Designing a minibinder against a putative phosphoglycerate mutase

The target is a putative phosphoglycerate mutase from Micrococcaceae.

Target sequence: MKLLMIRHGQTPSNVMGALDTAAPGAPLDETGLLQAAGLVNRLENEEVGSLYASPLIRARMTAEPLATTRKLALNERDGLRELAAGELEMRNDKESLLAYYSVFMRWLTGDLAARLPGGESGSAALRRFTSVIEELEAQDPGAATVVSHGAMLMVWTRAMASNVSLDFIRTAPLSNAGVLALEGSMSKGWVVSSWDGTKLD

Starting binder: MPERRFTIEFSADEVPPDLLRKVVDEAWDAREEMRVTLDGDDRLTLEFEDEFTRDSLFYAMLSAYLAWLDRRRR

Here is the predicted structure of the unmutated complex.
Amino acid sequence: MKLLMIRHGQTPSNVMGALDTAAPGAPLDETGLLQAAGLVNRLENEEVGSLYASPLIRARMTAEPLATTRKLALNERDGLRELAAGELEMRNDKESLLAYYSVFMRWLTGDLAARLPGGESGSAALRRFTSVIEELEAQDPGAATVVSHGAMLMVWTRAMASNVSLDFIRTAPLSNAGVLALEGSMSKGWVVSSWDGTKLD
Amino acid sequence: MPERRFTIEFSADEVPPDLLRKVVDEAWDAREEMRVTLDGDDRLTLEFEDEFTRDSLFYAMLSAYLAWLDRRRR
């Protein structure tokens, strides 16, 4: 199948922003709204298929122009939410960011047992996201699109796609409203054909 | 051009949390977008741009960790 995975658009944060991972979250800012509207044209020649989004407001707002223009239902799934900050939710101090990003890195490098206090393990996070991918594949094996969050998309894609190395990820930011294009299935495995506009083999 | 470069020395015997703390401590004080370069076997150079973001912090941490892993694999 073809799977599009989209990081939500920009929200107001040009300072060291809080770890905002729980619903409902911050809404899109004016730039984020333009990014969301711009997806309509950027994806006009893509198979969007069925449309899924994280329940956080910023993800739903990012998906809404596609949903409206393509006359698609927007299917909210809790499994698409960002990596949970646990007890560090809404913190913005140095120690909290170090702890959060240390867990994110451990998951990205394969240490899936790591977790924050009050948070989830990497195995649990991957399972909840994967359950949504399994559902959408069973319902619409041709194409689907999910709108989710930067860290969650990177961890899942690193774990599931055969052509995404850590060295590639180190140099390849996923921008707000950035699009990952994947091909494959849960049974055959996944390959990234495009990472935020950069083609991969 | 920015004169905001500094070097973090590390050992293959260091544990990753200690290395990552060093990176975060330097990046936090600078609070600008960083680029990480490996300058030989035991040195990382962090280059900063005008604006620091949480993404920049993560990429600095990832770069330091990958450099450390490469040293341990020899």
């Amino acid at each position: 199948m073809k799977l599009l995975m989209i990081r939500h658009g920009q929200t107001p944060s040009n300072v060291m922003g809080a770890l905002d991972t729980a619903a409902p979250g911050a809404p899109l800012d004016e730039t984020g709204l333009l990014q969301a509207a711009g997806l309509v044209n950027r994806l006009e020649n893509e198979e969007v298929g069925s449309l899924y989004a994280s329940p956080l407001i910023r993800a739903r707002m990012t998906a809404e122009p596609l949903a409206t223009t393509r006359k698609l239902a927007l299917n909210e799934r809790d499994g698409l939410r960002e990596l949970a900050a646990g007890e560090l939710e809404m913190r913005n101090d140095k120690e909290s960011l170090l702890a959060y990003y240390s867990v994110f890195m451990r998951w990205l490098t394969g240490d899936l047992a790591a977790r924050l206090p009050g948070g989830e393990s990497g195995s649990a996070a991957l399972r909840r996201f994967t359950s949504v991918i399994e559902e959408l594949e069973a319902q619409d094996p041709g194409a689907a699109t999910v709108v989710s969050h930067g860290a969650m998309l990177m961890v899942w894609t690193r774990a599931m796609a055969s052509n995404v190395s850590l060295d590639f990820i180190r140099t390849a930011p996923l921008s707000n409203a950035g699009v990952l294009a994947l091909e494959g299935s849960m049974s055959k495995g996944w390959v990234v054909s495009s990472w935020d506009g950069t083609k991969l083999d | 051009m920015p004169e905001r470069r500094f070097t973090i020395e590390f050992s293959a015997d260091e544990v990753p949390p200690d290395l990552l703390r060093k990176v975060v401590d330097e990046a936090w004080d600078a609070r600008e977008e960083m680029r990480v370069t490996l300058d030989g076997d035991d040195r990382l150079t962090l280059e900063f741009e005008d604006e620091f973001t949480r993404d920049s912090l993560f990429y600095a941490m990832l770069s330091a960790y990958l450099a450390w892993l490469d040293r341990r694999r020899r």

All structures here are computed models, and all binding outcomes are predicted from them rather than measured.

1. The first variant combines D25G in binder helix 1 with D55E, Y59F and M61Q in helix 2, and computed binding goes down. Neither the starting binder nor this variant can be placed reliably on the target, so there are no contacts to explain the drop. The starting binder remains the parent sequence.

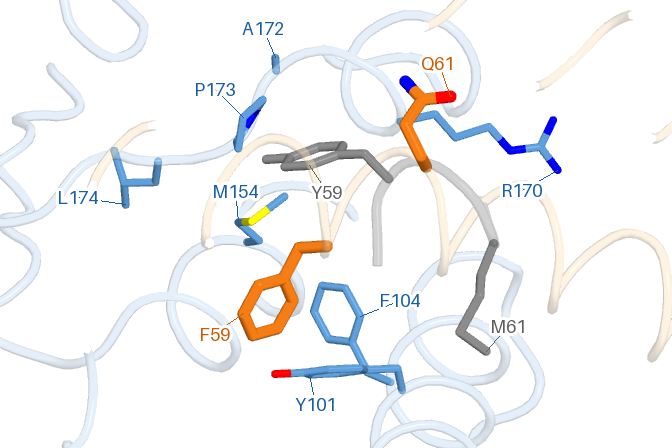
Y59F and M61Q with old side chains in gray, new ones in orange, and target residues including Y101, F104, R170 and P173 in blue. Here and below, any dashes link polar atoms that lie close in one sampled model; the description keeps to bonds found in a majority of the models.

2. With the single swap P17D in helix 1, predicted affinity increases. The binder now adopts a defined pose in which its D17 forms a salt bridge with target R106. That charge pair may help, but so may removing a proline, which lacks the backbone NH used in helical hydrogen bonds. This variant becomes the parent sequence.

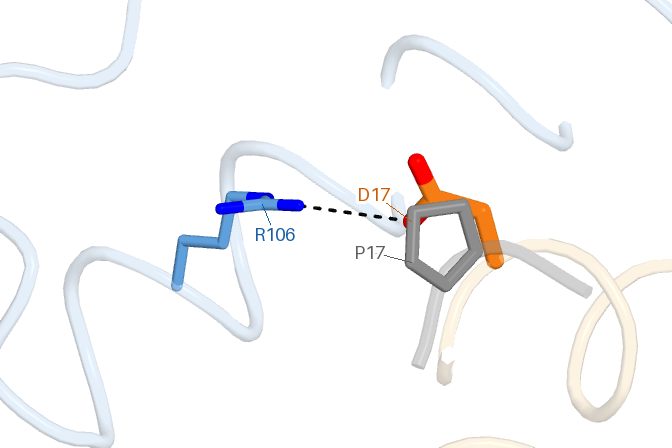
P17D, shown with target R106.

3. F6K and E33A in the strands, L20F in helix 1 and R54V in helix 2 are together favored by the calculation. Binder positions 6 and 33 make no lasting target contact, and F20 rests against target M105 as the leucine did. V54 gives up hydrogen bonds to target A18 and Y101 but lies against G17 and Y101. Elsewhere, binder F58 gains target M154 and I169, and binder Y59 hydrogen bonds to the backbone of target L174. Helix 2 may be better seated, though no single swap can take the credit. All four carry forward.

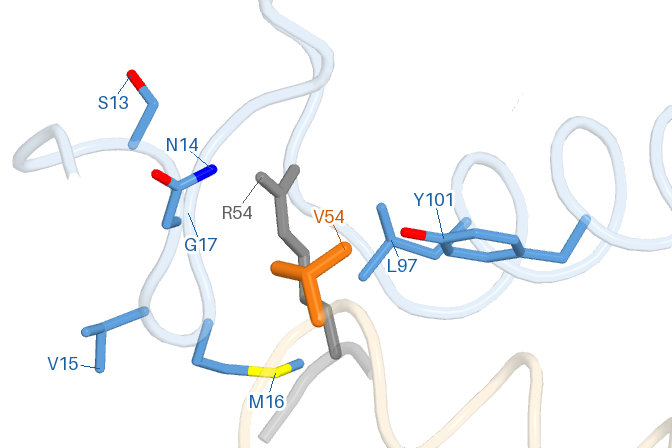
R54V, with target residues S13 through G17, L97 and Y101.

4. Pairing V54K with M61W, both in helix 2, sends computed binding sharply down. In the parent sequence, V54 touches target G17 and Y101, and M61 touches target Y101 and M105. The variant has no dependable pose. A bulky tryptophan may crowd this hydrophobic surface, but the lysine could also be responsible. Neither swap is kept.

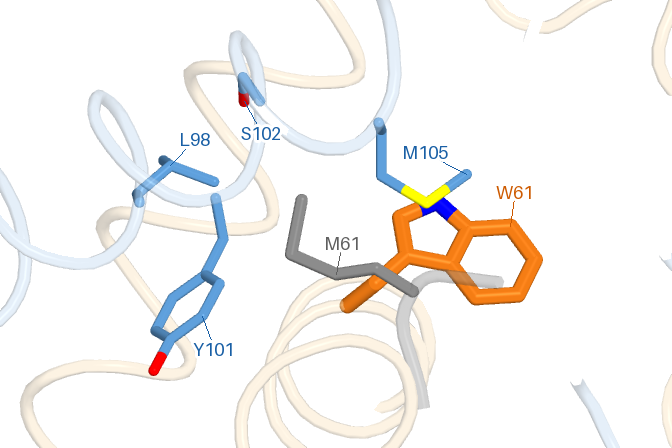
M61W overlaid on the parent's pose, with target L98, Y101, S102 and M105.

5. R21Q, alone in helix 1, is strongly disfavored by the calculation. Glutamine keeps the arginine's contact with target L98 but, being neutral, loses the salt bridge to target E95. In helix 2, binder F58 also loses target M154 and I169, and binder M61 loses target M105. This suggests that the charge pair helps position the whole binder, and R21 stays.

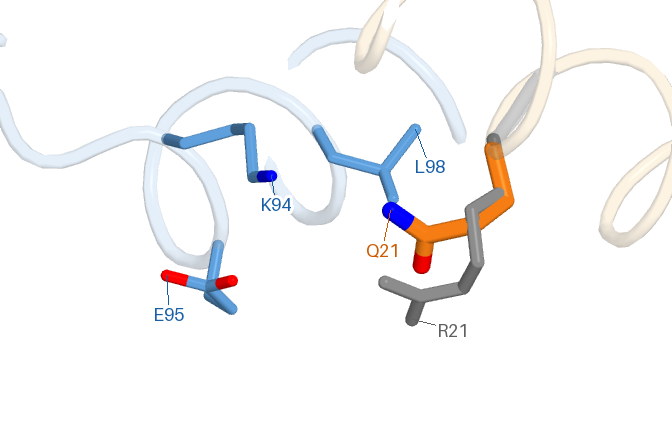
R21Q, with target K94, E95 and L98.

6. When R21H in helix 1 comes with F58N, S63A and L66F in helix 2, predicted affinity decreases steeply. No reliable pose remains. In the parent sequence, R21 pairs with target E95, F58 nestles among target Y101, F104, M105, L108, M154 and I169, and S63 and L66 both touch target R170. A small, polar asparagine seems ill suited to that hydrophobic pocket, and a mostly neutral histidine is a poor partner for glutamate, but their effects cannot be separated. The parent sequence is unchanged.

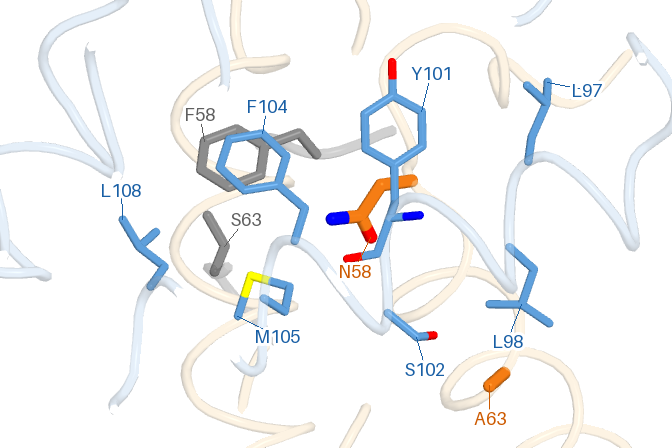
F58N and S63A overlaid on the parent's pose, with target residues including Y101, F104, M105 and L108.

7. With D55I and F58R in helix 2, computed binding goes far down. The model cannot settle on a placement. Isoleucine cannot reproduce binder D55's salt bridge to target R7, and arginine brings a charge to the nonpolar pocket that binder F58 fills. Either mismatch could account for the loss, and both swaps are dropped.

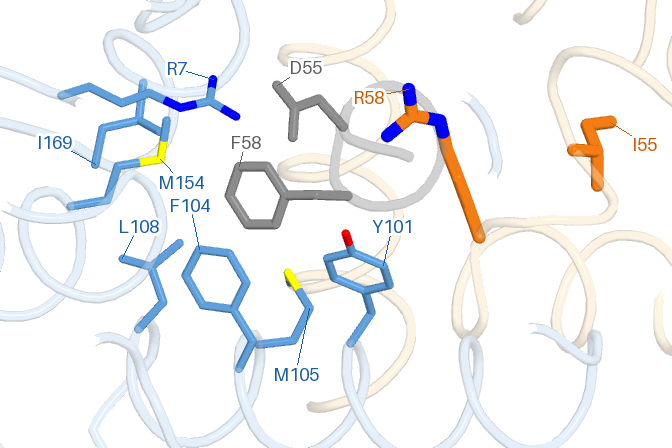
F58R and D55I overlaid on the parent's pose, with target residues including R7, F104, M154 and I169.

8. D17V in helix 1 plus F52I in a loop is disfavored by the calculation. Binder position 17 trades its salt bridge with target R106 for a glancing contact with S102. Binder position 52 goes from grazing target V15 to resting on M16, while binder L62 loses target L166. The new loop contact apparently does not offset the losses, so the parent sequence stands.

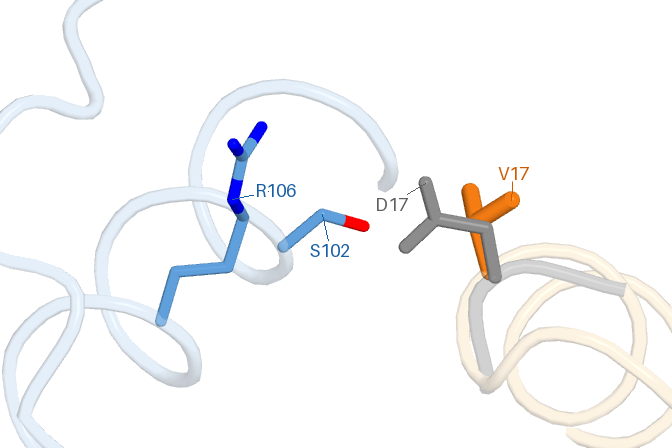
D17V, with target S102 and R106.

9. Combine D17A in helix 1 with D70E in helix 2, and predicted affinity increases. Neither new residue holds a target contact, so the salt bridge to target R106 appears dispensable. Binder M61 gains target L98, but binder F58 loses target M154, and binder Y59 loses its hydrogen bond to target L174. These contacts do not explain the gain, though alanine's preference for helices might contribute. Both swaps join the parent sequence.

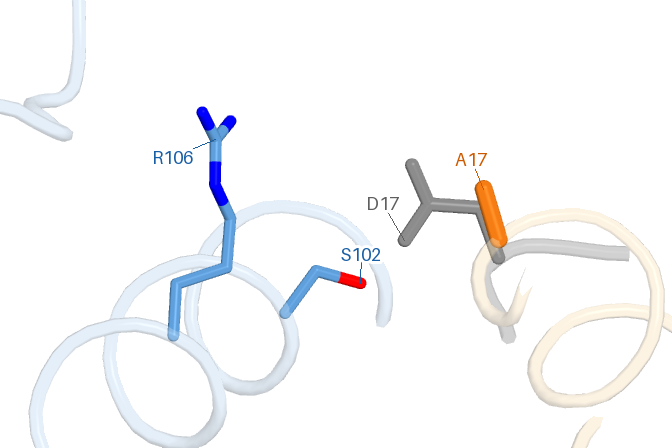
D17A, with target S102 and R106.

10. R21N in helix 1 together with F58R in helix 2 is heavily disfavored by the calculation. The variant has no trustworthy pose. Asparagine has neither the charge nor the reach that binder R21 uses to pair with target E95. Arginine at binder position 58 would again face a hydrophobic cluster that includes target F104, M105 and L108. Both plausibly hurt, and neither is kept.

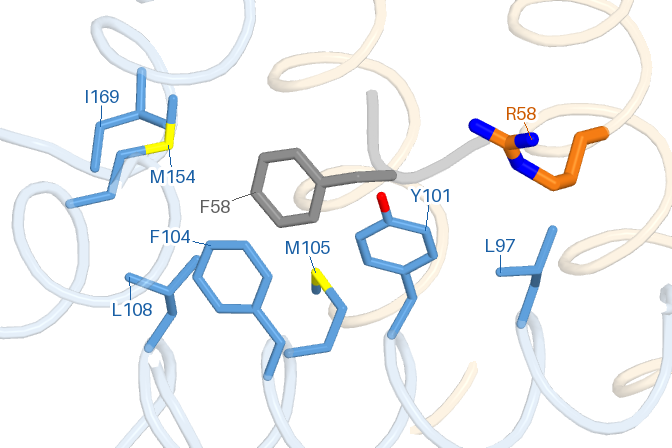
F58R overlaid on the parent's pose, with target residues including Y101, F104, M105 and L108.

11. With V54R and L66I in helix 2, predicted affinity decreases greatly. Binder V54 lies against target G17, L97 and Y101, whereas the arginine here finds no stable partner. Binder I66 keeps target L166 and R170 but loses D167. In addition, binder L57 comes off target L97 and Y101, and binder M61 off target L98. The helix seems to sit less snugly, through either swap or both, and the variant is set aside.

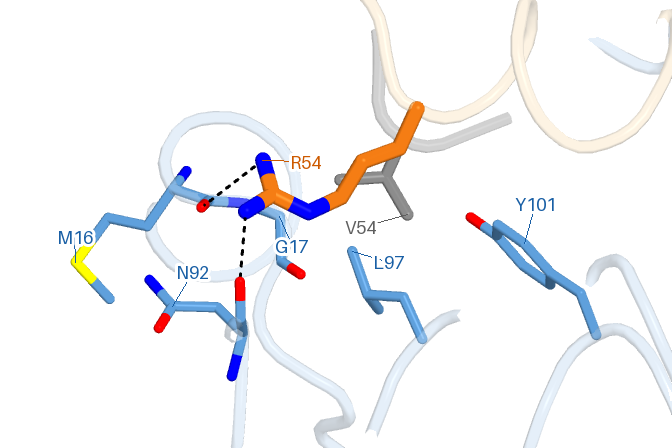
V54R, with target M16, G17, N92, L97 and Y101.

12. D25I in helix 1 and L66E in helix 2 take computed binding down by a wide margin. The pose becomes uncertain. Isoleucine cannot form binder D25's salt bridge to target K94. Binder L66 lies against target L166, D167 and R170, where glutamate would offer less nonpolar surface and might be repelled by the aspartate. The parent sequence keeps D25 and L66.

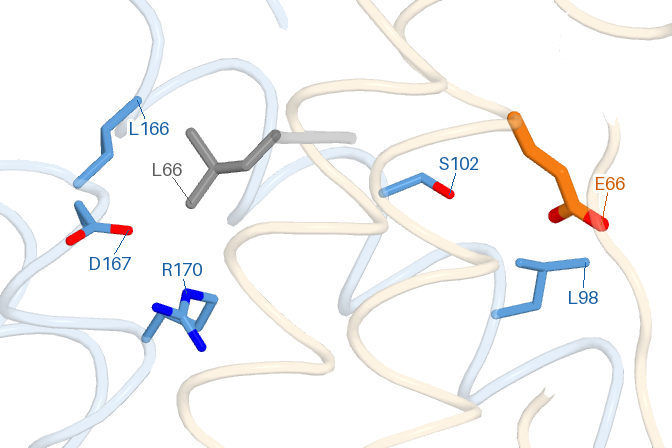
L66E overlaid on the parent's pose, with target residues including L166, D167 and R170.

13. This variant pairs D50G in strand 3 with V54R in helix 2, and computed binding goes up. Binder position 50 has no persistent target contact before or after. R54 now lies along target G17, A18, L97 and Y101 and hydrogen bonds to the A18 backbone, despite the nearby positive charge of target R7. Binder Y59 gains target I169, while binder M61 loses target S102. Given variant 11, arginine's value here seems to depend on context: glycine may let it settle, or I66 may have caused the earlier loss. Both swaps are kept.

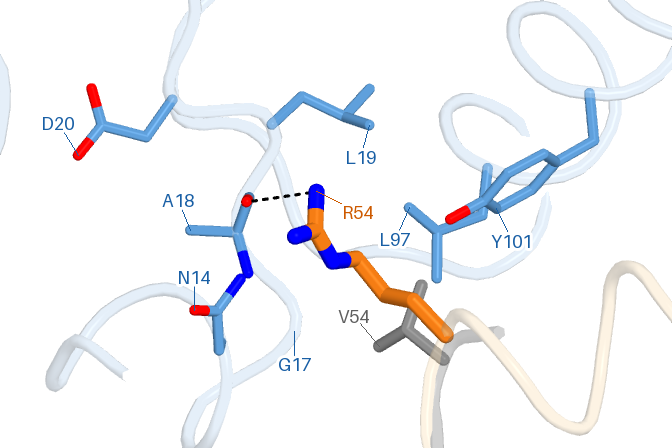
V54R, with target residues including G17, A18, L97 and Y101.

14. D25K in helix 1, with L62F, Y65W and L66Y in helix 2, is strongly disfavored by the calculation. The charge reversal removes the salt bridge to target K94. Binder F62 gains target L108, but both F62 and Y66 lose target L166, and binder W65 loses target M105. Binder V24, W28 and R54 also lose target L98, D93 and L97, respectively. The larger rings may fit poorly, though the charge reversal could matter as much. None of these swaps carries forward.

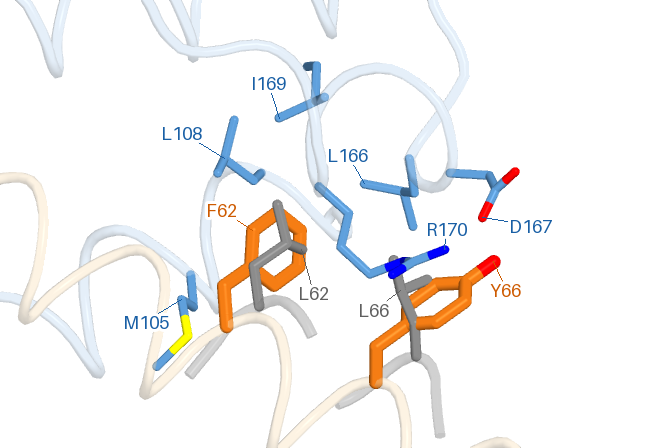
L62F and L66Y, with target M105, L108, L166, D167, I169 and R170.

15. With E49V in strand 3 and Y65L in helix 2, predicted affinity decreases sharply. The variant cannot be placed with any certainty. In the parent sequence, E49 has no regular target partner, while Y65 rests on target M105 and T109. Leucine may be too short to cover that patch, although E49V could instead affect the binder's own fold. The parent sequence is retained.

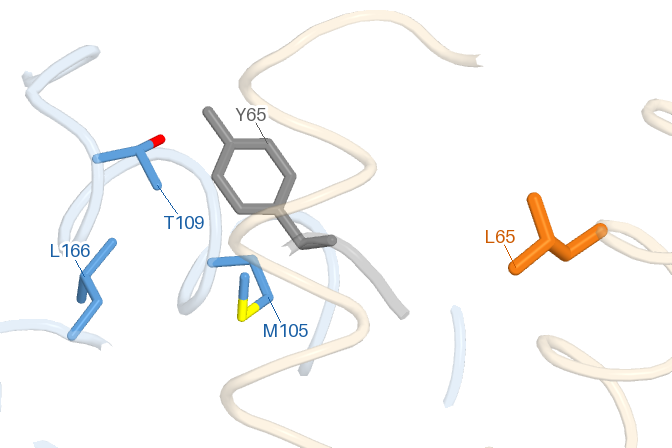
Y65L overlaid on the parent's pose, with target M105, T109 and L166.

The best design overall is variant 13, with a confidently modelled interface and predicted binding far better than the start's. It carries F6K, P17A, L20F, E33A, D50G and D70E, with position 54 back at its original arginine.

Final binder: MPERRKTIEFSADEVPADLFRKVVDEAWDAREAMRVTLDGDDRLTLEFEGEFTRDSLFYAMLSAYLAWLERRRR

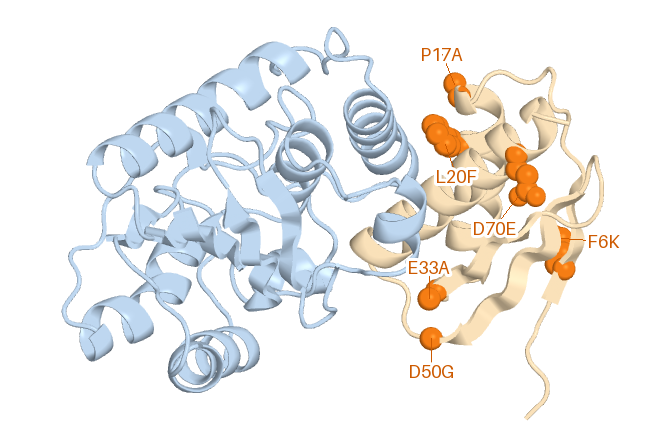
The whole final complex, with the target in pale blue, the binder in pale orange, and side chains that differ from the start as orange spheres.

For this target, the predictions favor a hydrophobic face on two helices, flanked by salt bridges. In helix 2, they favor aromatic F58 in the pocket formed by target Y101, F104, M105, L108 and M154. Around it, binder L57 and M61 cover target Y101, binder L62 and L66 meet target L166 and R170, and the binder's tyrosines 59 and 65 reach target P173 and T109, respectively. Helix 1 adds nonpolar F20, V24 and W28.

The favored charges are positive at binder position 21, facing target E95, and negative at binder positions 25 and 55, facing target K94 and R7. Of these, only R21 is tested on its own. Binder position 54 can take valine or arginine, depending on the accompanying swaps, and position 17 needs no charge.

The predictions argue against removing those three salt bridges, putting polar or charged residues at 58 or glutamate at 66, adding aromatic bulk at 61, 62 or 66, and replacing Y65. Most of these cautions come from combined swaps, so each position's share of the loss remains an inference.